The target is a PucR family transcriptional regulator from Streptomyces.

Target sequence: MDQGDAARRVRLVREALVLVAASAEEQRAWVSRAGVGTDEIALMFDDVLRLGDGLVPGLQAIDAVFAGMTADRTVDHWSVAALAEDEGWERARLLAREILGRQRSCAGASWPFAQFPAPLGKLT

Starting nanobody, numbered sequentially along the chain: QLQLQESGPGLVKPSETLSLTCTVSGGSISRSIYLWGWIRQPPGKGLEWIGHIHYTGSTNYNPSLENRVTISVDTSKNQFSLKLSSVTAADTAVYYCARGGGSSPNFRGSPVRGQGTLVTVSS

Predicted complex (target, then binder):
Amino acid sequence: MDQGDAARRVRLVREALVLVAASAEEQRAWVSRAGVGTDEIALMFDDVLRLGDGLVPGLQAIDAVFAGMTADRTVDHWSVAALAEDEGWERARLLAREILGRQRSCAGASWPFAQFPAPLGKLT
Amino acid sequence: QLQLQESGPGLVKPSETLSLTCTVSGGSISRSIYLWGWIRQPPGKGLEWIGHIHYTGSTNYNPSLENRVTISVDTSKNQFSLKLSSVTAADTAVYYCARGGGSSPNFRGSPVRGQGTLVTVSS
């Protein structure tokens, strides 16, 4: 794999992880501004998941959280309120923050809201 | 672009099993955040959710149909299917396959679905 391609893949994965790692308030603002459902956050992660194969360890744990939330229909994991209240969202957030922390110094990895990626719906 | 195509017999005899396949093209069925489902519209009636499947095999069915419905997935063929046993004239409908997400599990208003296929139950 060419080094420029690997760097591009890592960057795209990090951009999606920033959105997964965002606070519930930031995520709520993002979905509201973009006019999308909360599952768009998981979809943006899913879209880059395979780009991280062999480059960014830990992504499969986040994928497993979202898979479980999608398959479990006994609760509504996808309401706007769930962003703040659902254990799956909190677990995905913590996992994403852990991965982002490995990629930076000990100063942390939070990004300003204005740097969140555009939703996939705008790409169609 | 993602496309869904229903296939299967358009005529089924009473008491037999209705069998339909949905072929997904332009994208993978093996995505953690999607549900793959079947809905139908009997003549002159509204849309009725039949059930859905996650690519891992987990299913949920409309309680009114669950004793006669099997939905399955074949990830190697990028397909999922519907079997509805012991059909009667009441099962005559246009059948659609559809993609749903966590926010839209019942597939109503889903923009991603097939064109639909009429299945008539008749002697």

Nothing here is measured; every structure and every effect on binding is predicted.

Does R31Y compromise binding relative to the starting design? Yes, it is predicted to compromise it severely. The binder's Arg31, in CDR1, rests against the target's Asp46 and forms salt bridges with Asp46 and Asp47. With tyrosine there, no reliable bound arrangement emerges, plausibly because a neutral ring cannot replace the charge pairing. The starting design remains the template, the best design so far and the one each new mutation is made in.

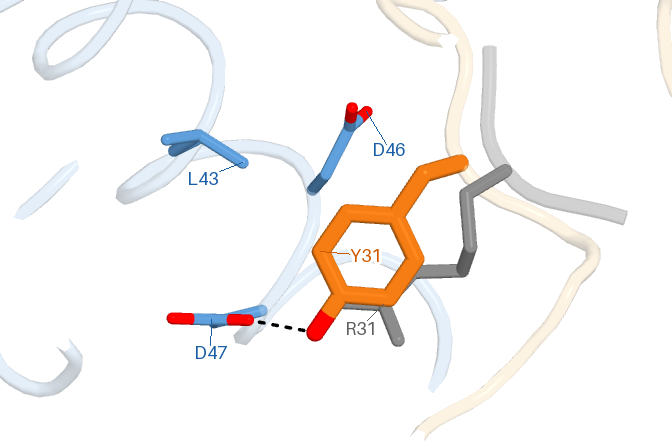
R31Y is shown with the old side chain in gray, the new one in orange, and target residues Leu43, Asp46 and Asp47 in blue. Only one of the repeated predictions is pictured each time, with dashes for its possible hydrogen bonds; the text follows the consensus of the predictions, so the two can differ.

Is this binder improved by H52M? It appears not; predicted binding hardly changes. Histidine and methionine at this CDR2 position both lie against the target's Arg73, suggesting that the contact does not require a ring. His52 stays.

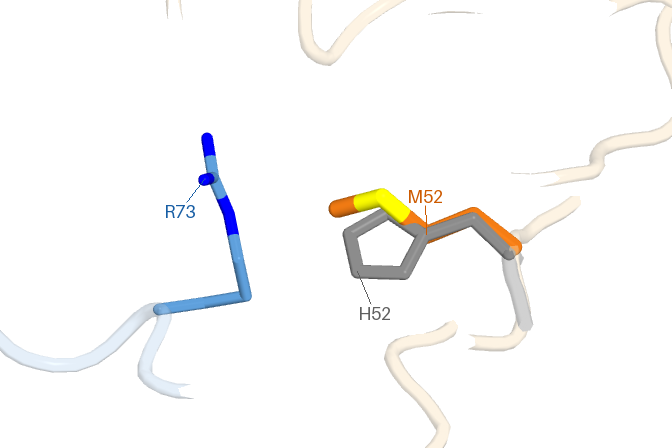
H52M is shown with the target's Arg73.

What is the effect of S104N on binding, in brief? Strongly positive, by prediction. Neither serine nor asparagine at this CDR3 position keeps a steady contact with the target, and the binder's Gly102 even loses its backbone hydrogen bond to the target's Asp39. The contacts do not explain the gain. This design becomes the template.

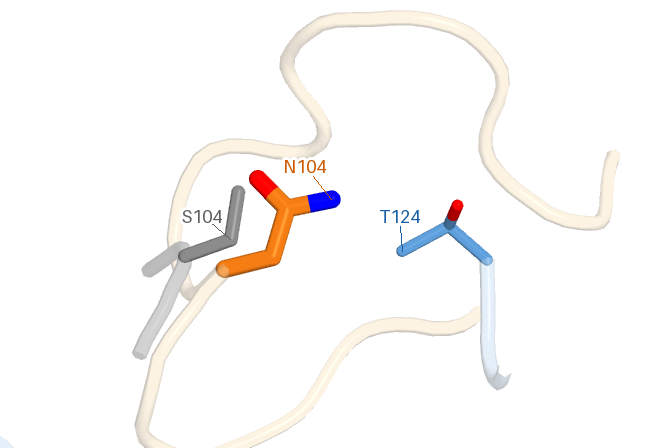
S104N is shown with the target's Thr124.

What does G102M do to binding? It is predicted to impair it greatly. The backbone of Gly102, in CDR3, hydrogen-bonds to the target's Arg73, whereas the methionine design cannot be placed on the target with confidence. The loop may need glycine's small size or backbone freedom here, and the template keeps it.

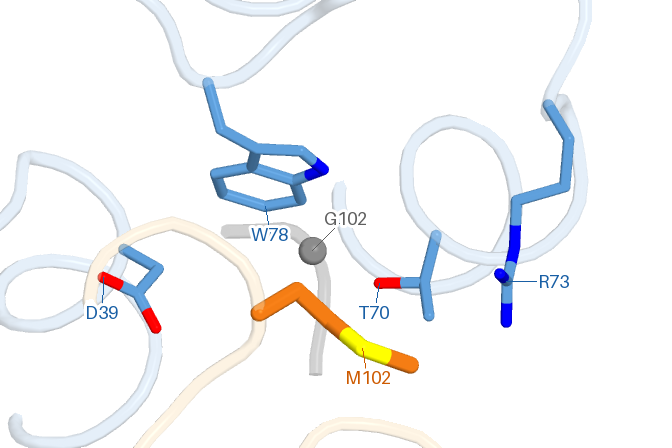
G102M is shown with target residues Asp39, Thr70, Arg73 and Trp78.

Does P111N make this a weaker binder? No, computed binding is essentially unchanged. Neither residue at this CDR3 position engages the target consistently. Elsewhere, the binder's Arg31 comes near the target's like-charged Arg50, at no evident net cost. The mutation is not carried forward.

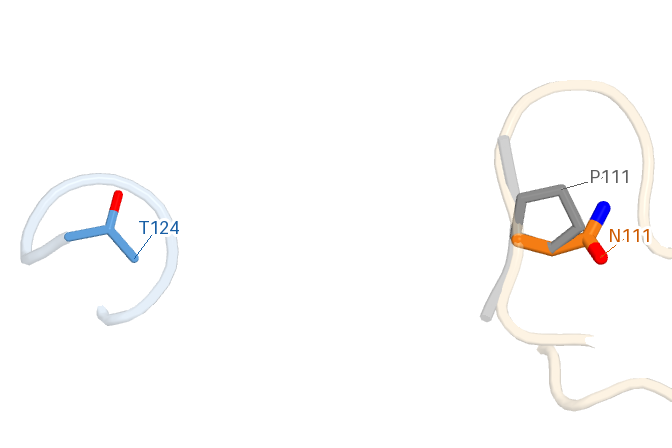
P111N is shown with the target's Thr124.

Does G101R compromise binding relative to the template? No, it is a predicted improvement. Gly101, in CDR3, only grazes the target's Asp39, while arginine lies against it and forms salt bridges with both Asp39 and Glu40. A long, positive side chain suits this acidic stretch of helix, and the added contact probably accounts for the gain. The template now carries G101R/S104N.

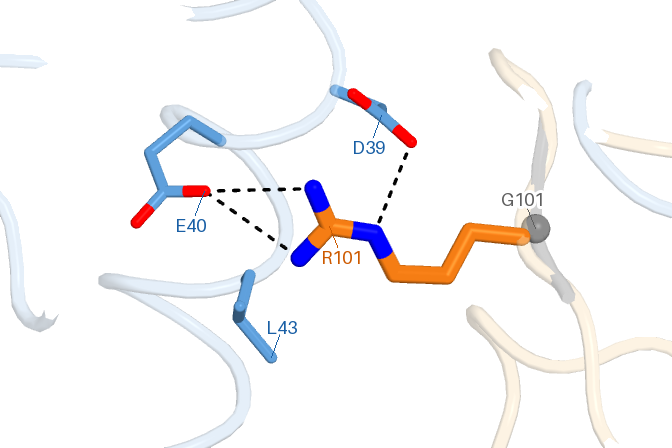
G101R is shown with target residues Asp39, Glu40 and Leu43.

Is the binder improved by N60Y? It appears not; the prediction is about the same. Tyrosine at this CDR2 position leans on the target's Arg73 as asparagine does, and the larger ring finds no new partner. Asn60 stays.

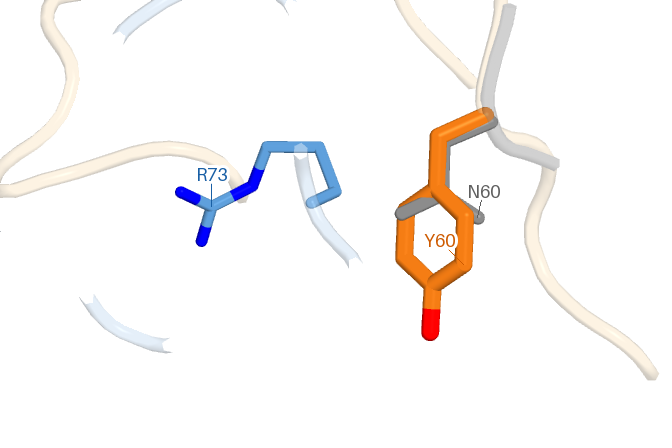
N60Y is shown with the target's Arg73.

What is the predicted effect of N60D? Neutral. Aspartate might be expected to pair with the target's Arg73, but it touches that residue without forming a salt bridge. The binder's Arg31 recovers a salt bridge to the target's Asp47, which the current template lacks, yet no net benefit follows. The template is unchanged.

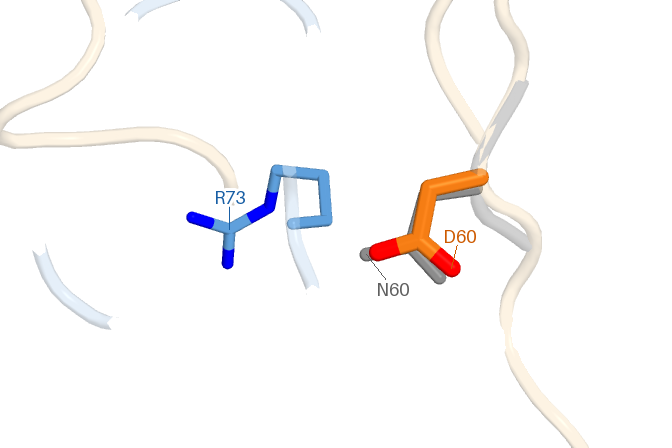
N60D is shown with the target's Arg73.

What does R101Y do to binding? It leaves modelled binding about where it was. Tyrosine gives up the salt bridges to the target's Asp39 and Glu40 but still contacts Asp39, and it reaches the target's Leu123, touching it and hydrogen-bonding to its backbone. The binder also gains hydrogen bonds from Arg99 to the backbone of the target's Lys122 and from the Gly102 backbone to Asp39, while its Ser103 stops packing against Asp39. Gains and losses seem to cancel, so charge is apparently not the only way to use this position. Arg101 stays.

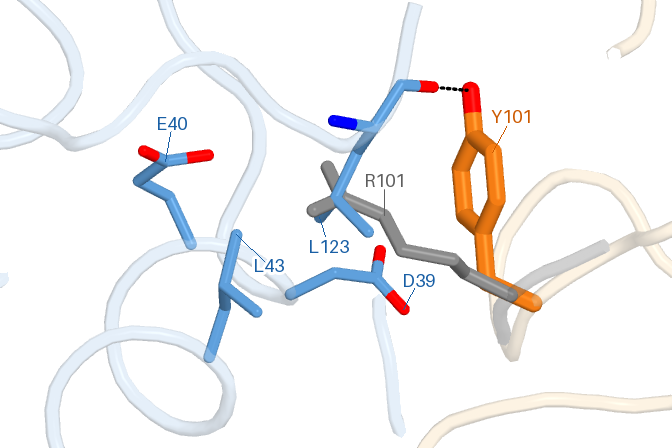
R101Y is shown with target residues Asp39, Glu40, Leu43 and Leu123.

Does H54D make this a weaker binder? Yes, it is predicted to be much weaker. His54, in CDR2, covers the target's Ala67, Thr70 and Ala71, whereas aspartate merely brushes Ala71. A short, charged side chain is probably a poor match for this uncharged helical patch. The mutation is dropped.

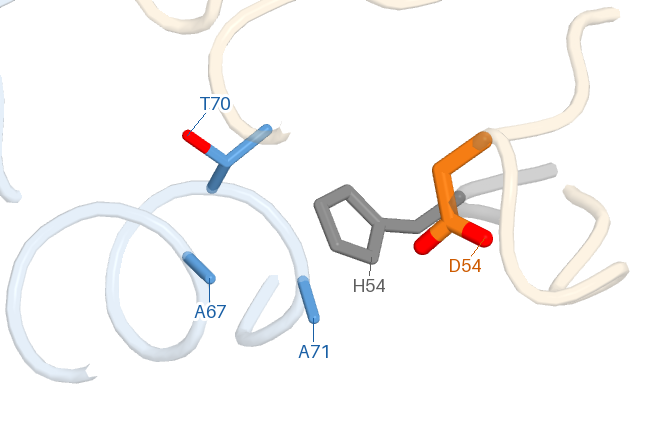
H54D is shown with target residues Ala67, Thr70 and Ala71.

Does H54Y compromise binding relative to the template? Yes, computed binding falls sharply. Tyrosine meets the same three target residues as histidine, so the contacts alone do not account for the loss. Taken with H54D, the result suggests that the site prefers histidine's particular size and polarity. His54 stays.

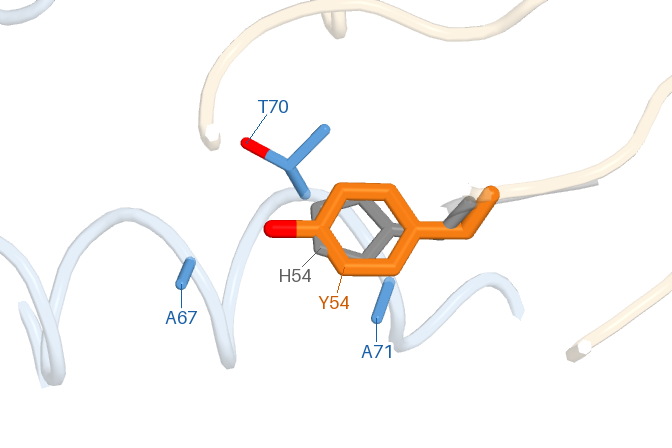
H54Y is shown with target residues Ala67, Thr70 and Ala71.

Is the binder improved by S32D? It appears not; predicted binding worsens greatly. Ser32, in CDR1, hydrogen-bonds to the target's Asp63, sits against Ala67 and makes a backbone hydrogen bond to Thr70. The aspartate design yields no dependable complex, perhaps because it puts a negative charge beside Asp63 or crowds the site. It is set aside.

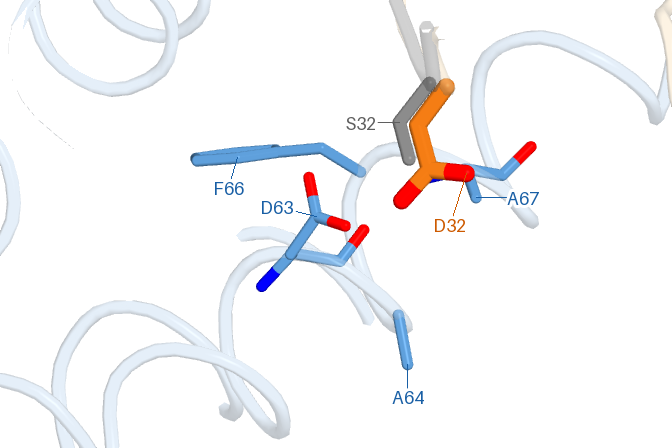
S32D is laid onto the template's pose, with target residues Asp63, Ala64, Phe66 and Ala67.

What is the effect of S32K on binding, in brief? Strongly negative, by prediction. Lysine forms a salt bridge with the target's Asp63 and contacts both it and Ala67, and the binder's Arg31 regains its bridge to the target's Asp47. However, both hydrogen bonds of Ser32 disappear, as does the packing of the binder's Ser103 against the target's Asp39. Since either charge fares badly, the position likely calls for a small hydrogen-bonding residue. Ser32 stays.

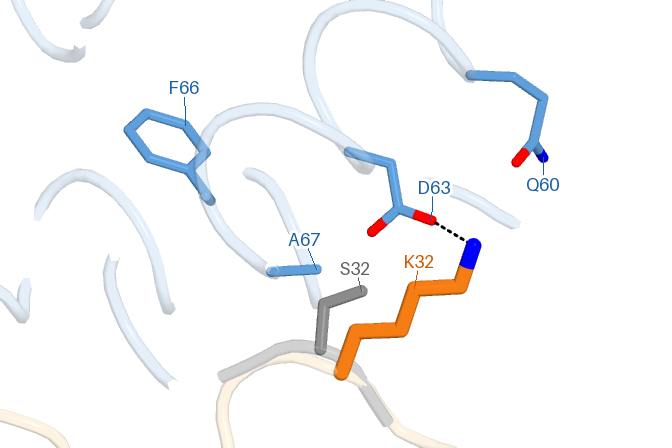
S32K is shown with target residues Gln60, Asp63, Phe66 and Ala67.

What does R31L do to binding? It is expected to impair it severely. The template's Arg31 forms a salt bridge with the target's Asp46, which leucine scarcely reaches, and the binder's Ser103 again loses its packing against the target's Asp39. Together with R31Y, this points to a need for positive charge here. Arg31 stays.

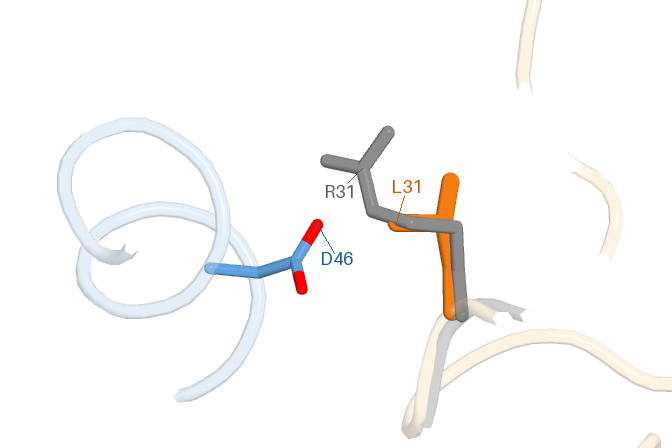
R31L is shown with the target's Asp46.

Does R101K make this a weaker binder? No, predicted binding is about the same. Lysine still rests on the target's Asp39 but makes neither of arginine's salt bridges, and the binder's Ser103 no longer packs against Asp39. Arginine, tyrosine and lysine fare alike and all cover Asp39, so that shared contact may matter more than the salt bridges. The template keeps arginine.

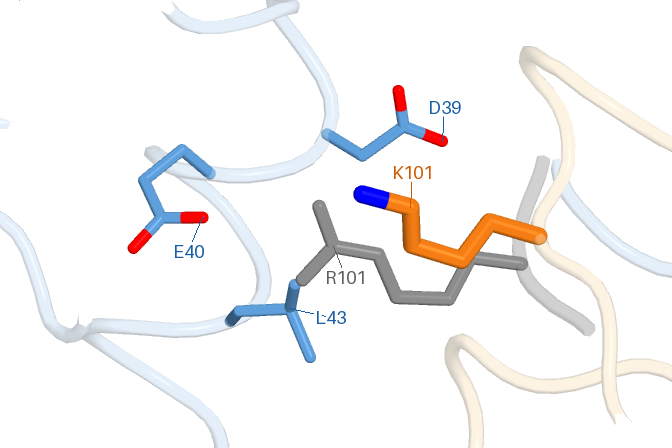
R101K is shown with target residues Asp39, Glu40 and Leu43.

Does G102R compromise binding relative to the template? Yes, modelled binding is weaker. Arginine hydrogen-bonds to the backbone of the target's Thr70 and lies against Trp78, but glycine's backbone hydrogen bond to the target's Arg73 is lost. As with methionine, adding a large side chain may disturb how the loop sits. Gly102 stays.

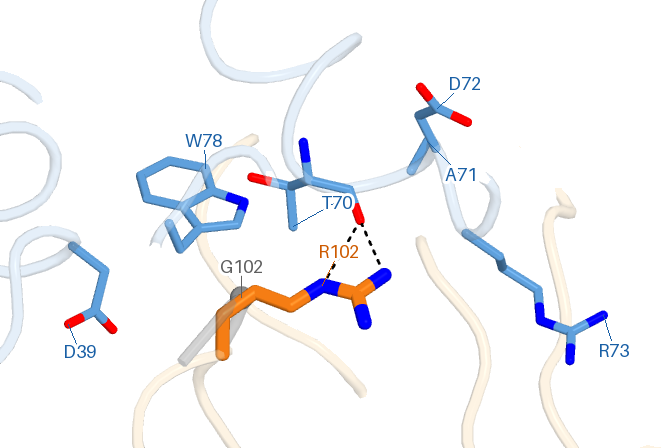
G102R is shown with target residues Asp39, Thr70, Ala71, Asp72, Arg73 and Trp78.

The best design overall is G101R/S104N, which has a confidently modelled interface and is predicted to bind far better than the starting nanobody.

Final sequence: QLQLQESGPGLVKPSETLSLTCTVSGGSISRSIYLWGWIRQPPGKGLEWIGHIHYTGSTNYNPSLENRVTISVDTSKNQFSLKLSSVTAADTAVYYCARGRGSNPNFRGSPVRGQGTLVTVSS

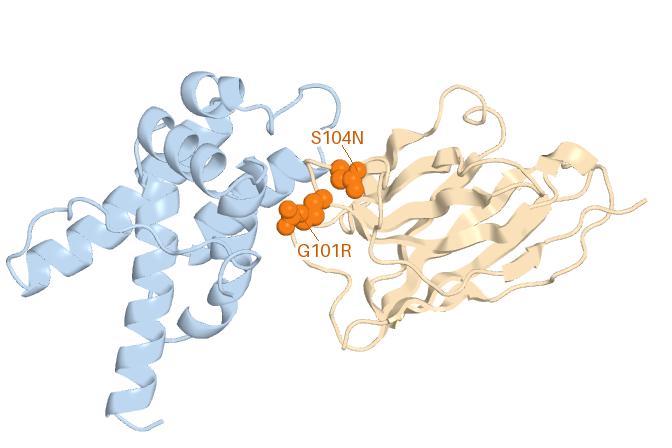
The whole final complex is shown with the target in pale blue, the binder in pale orange, and the G101R/S104N side chains as orange spheres.

Against this target, the predictions favor a binder that pairs Arg31 with the target's Asp46, offers a small, hydrogen-bonding Ser32 to the target's Asp63 and Thr70, and fits His54 over the target's Ala67, Thr70 and Ala71. In CDR3, they favor a side chain at 101 long enough to cover the target's Asp39, glycine at 102 and, for reasons the contacts do not reveal, asparagine at 104. The binder's Ile33 and Ser103 also sit in the modelled interface, but are untested.

Binder positions 52, 60 and 111 tolerate the mutations tried, without gain. The predictions argue against neutral replacements for Arg31, either charge at 32, aspartate or tyrosine at 54, and bulk at 102, even where the new side chain makes contacts of its own.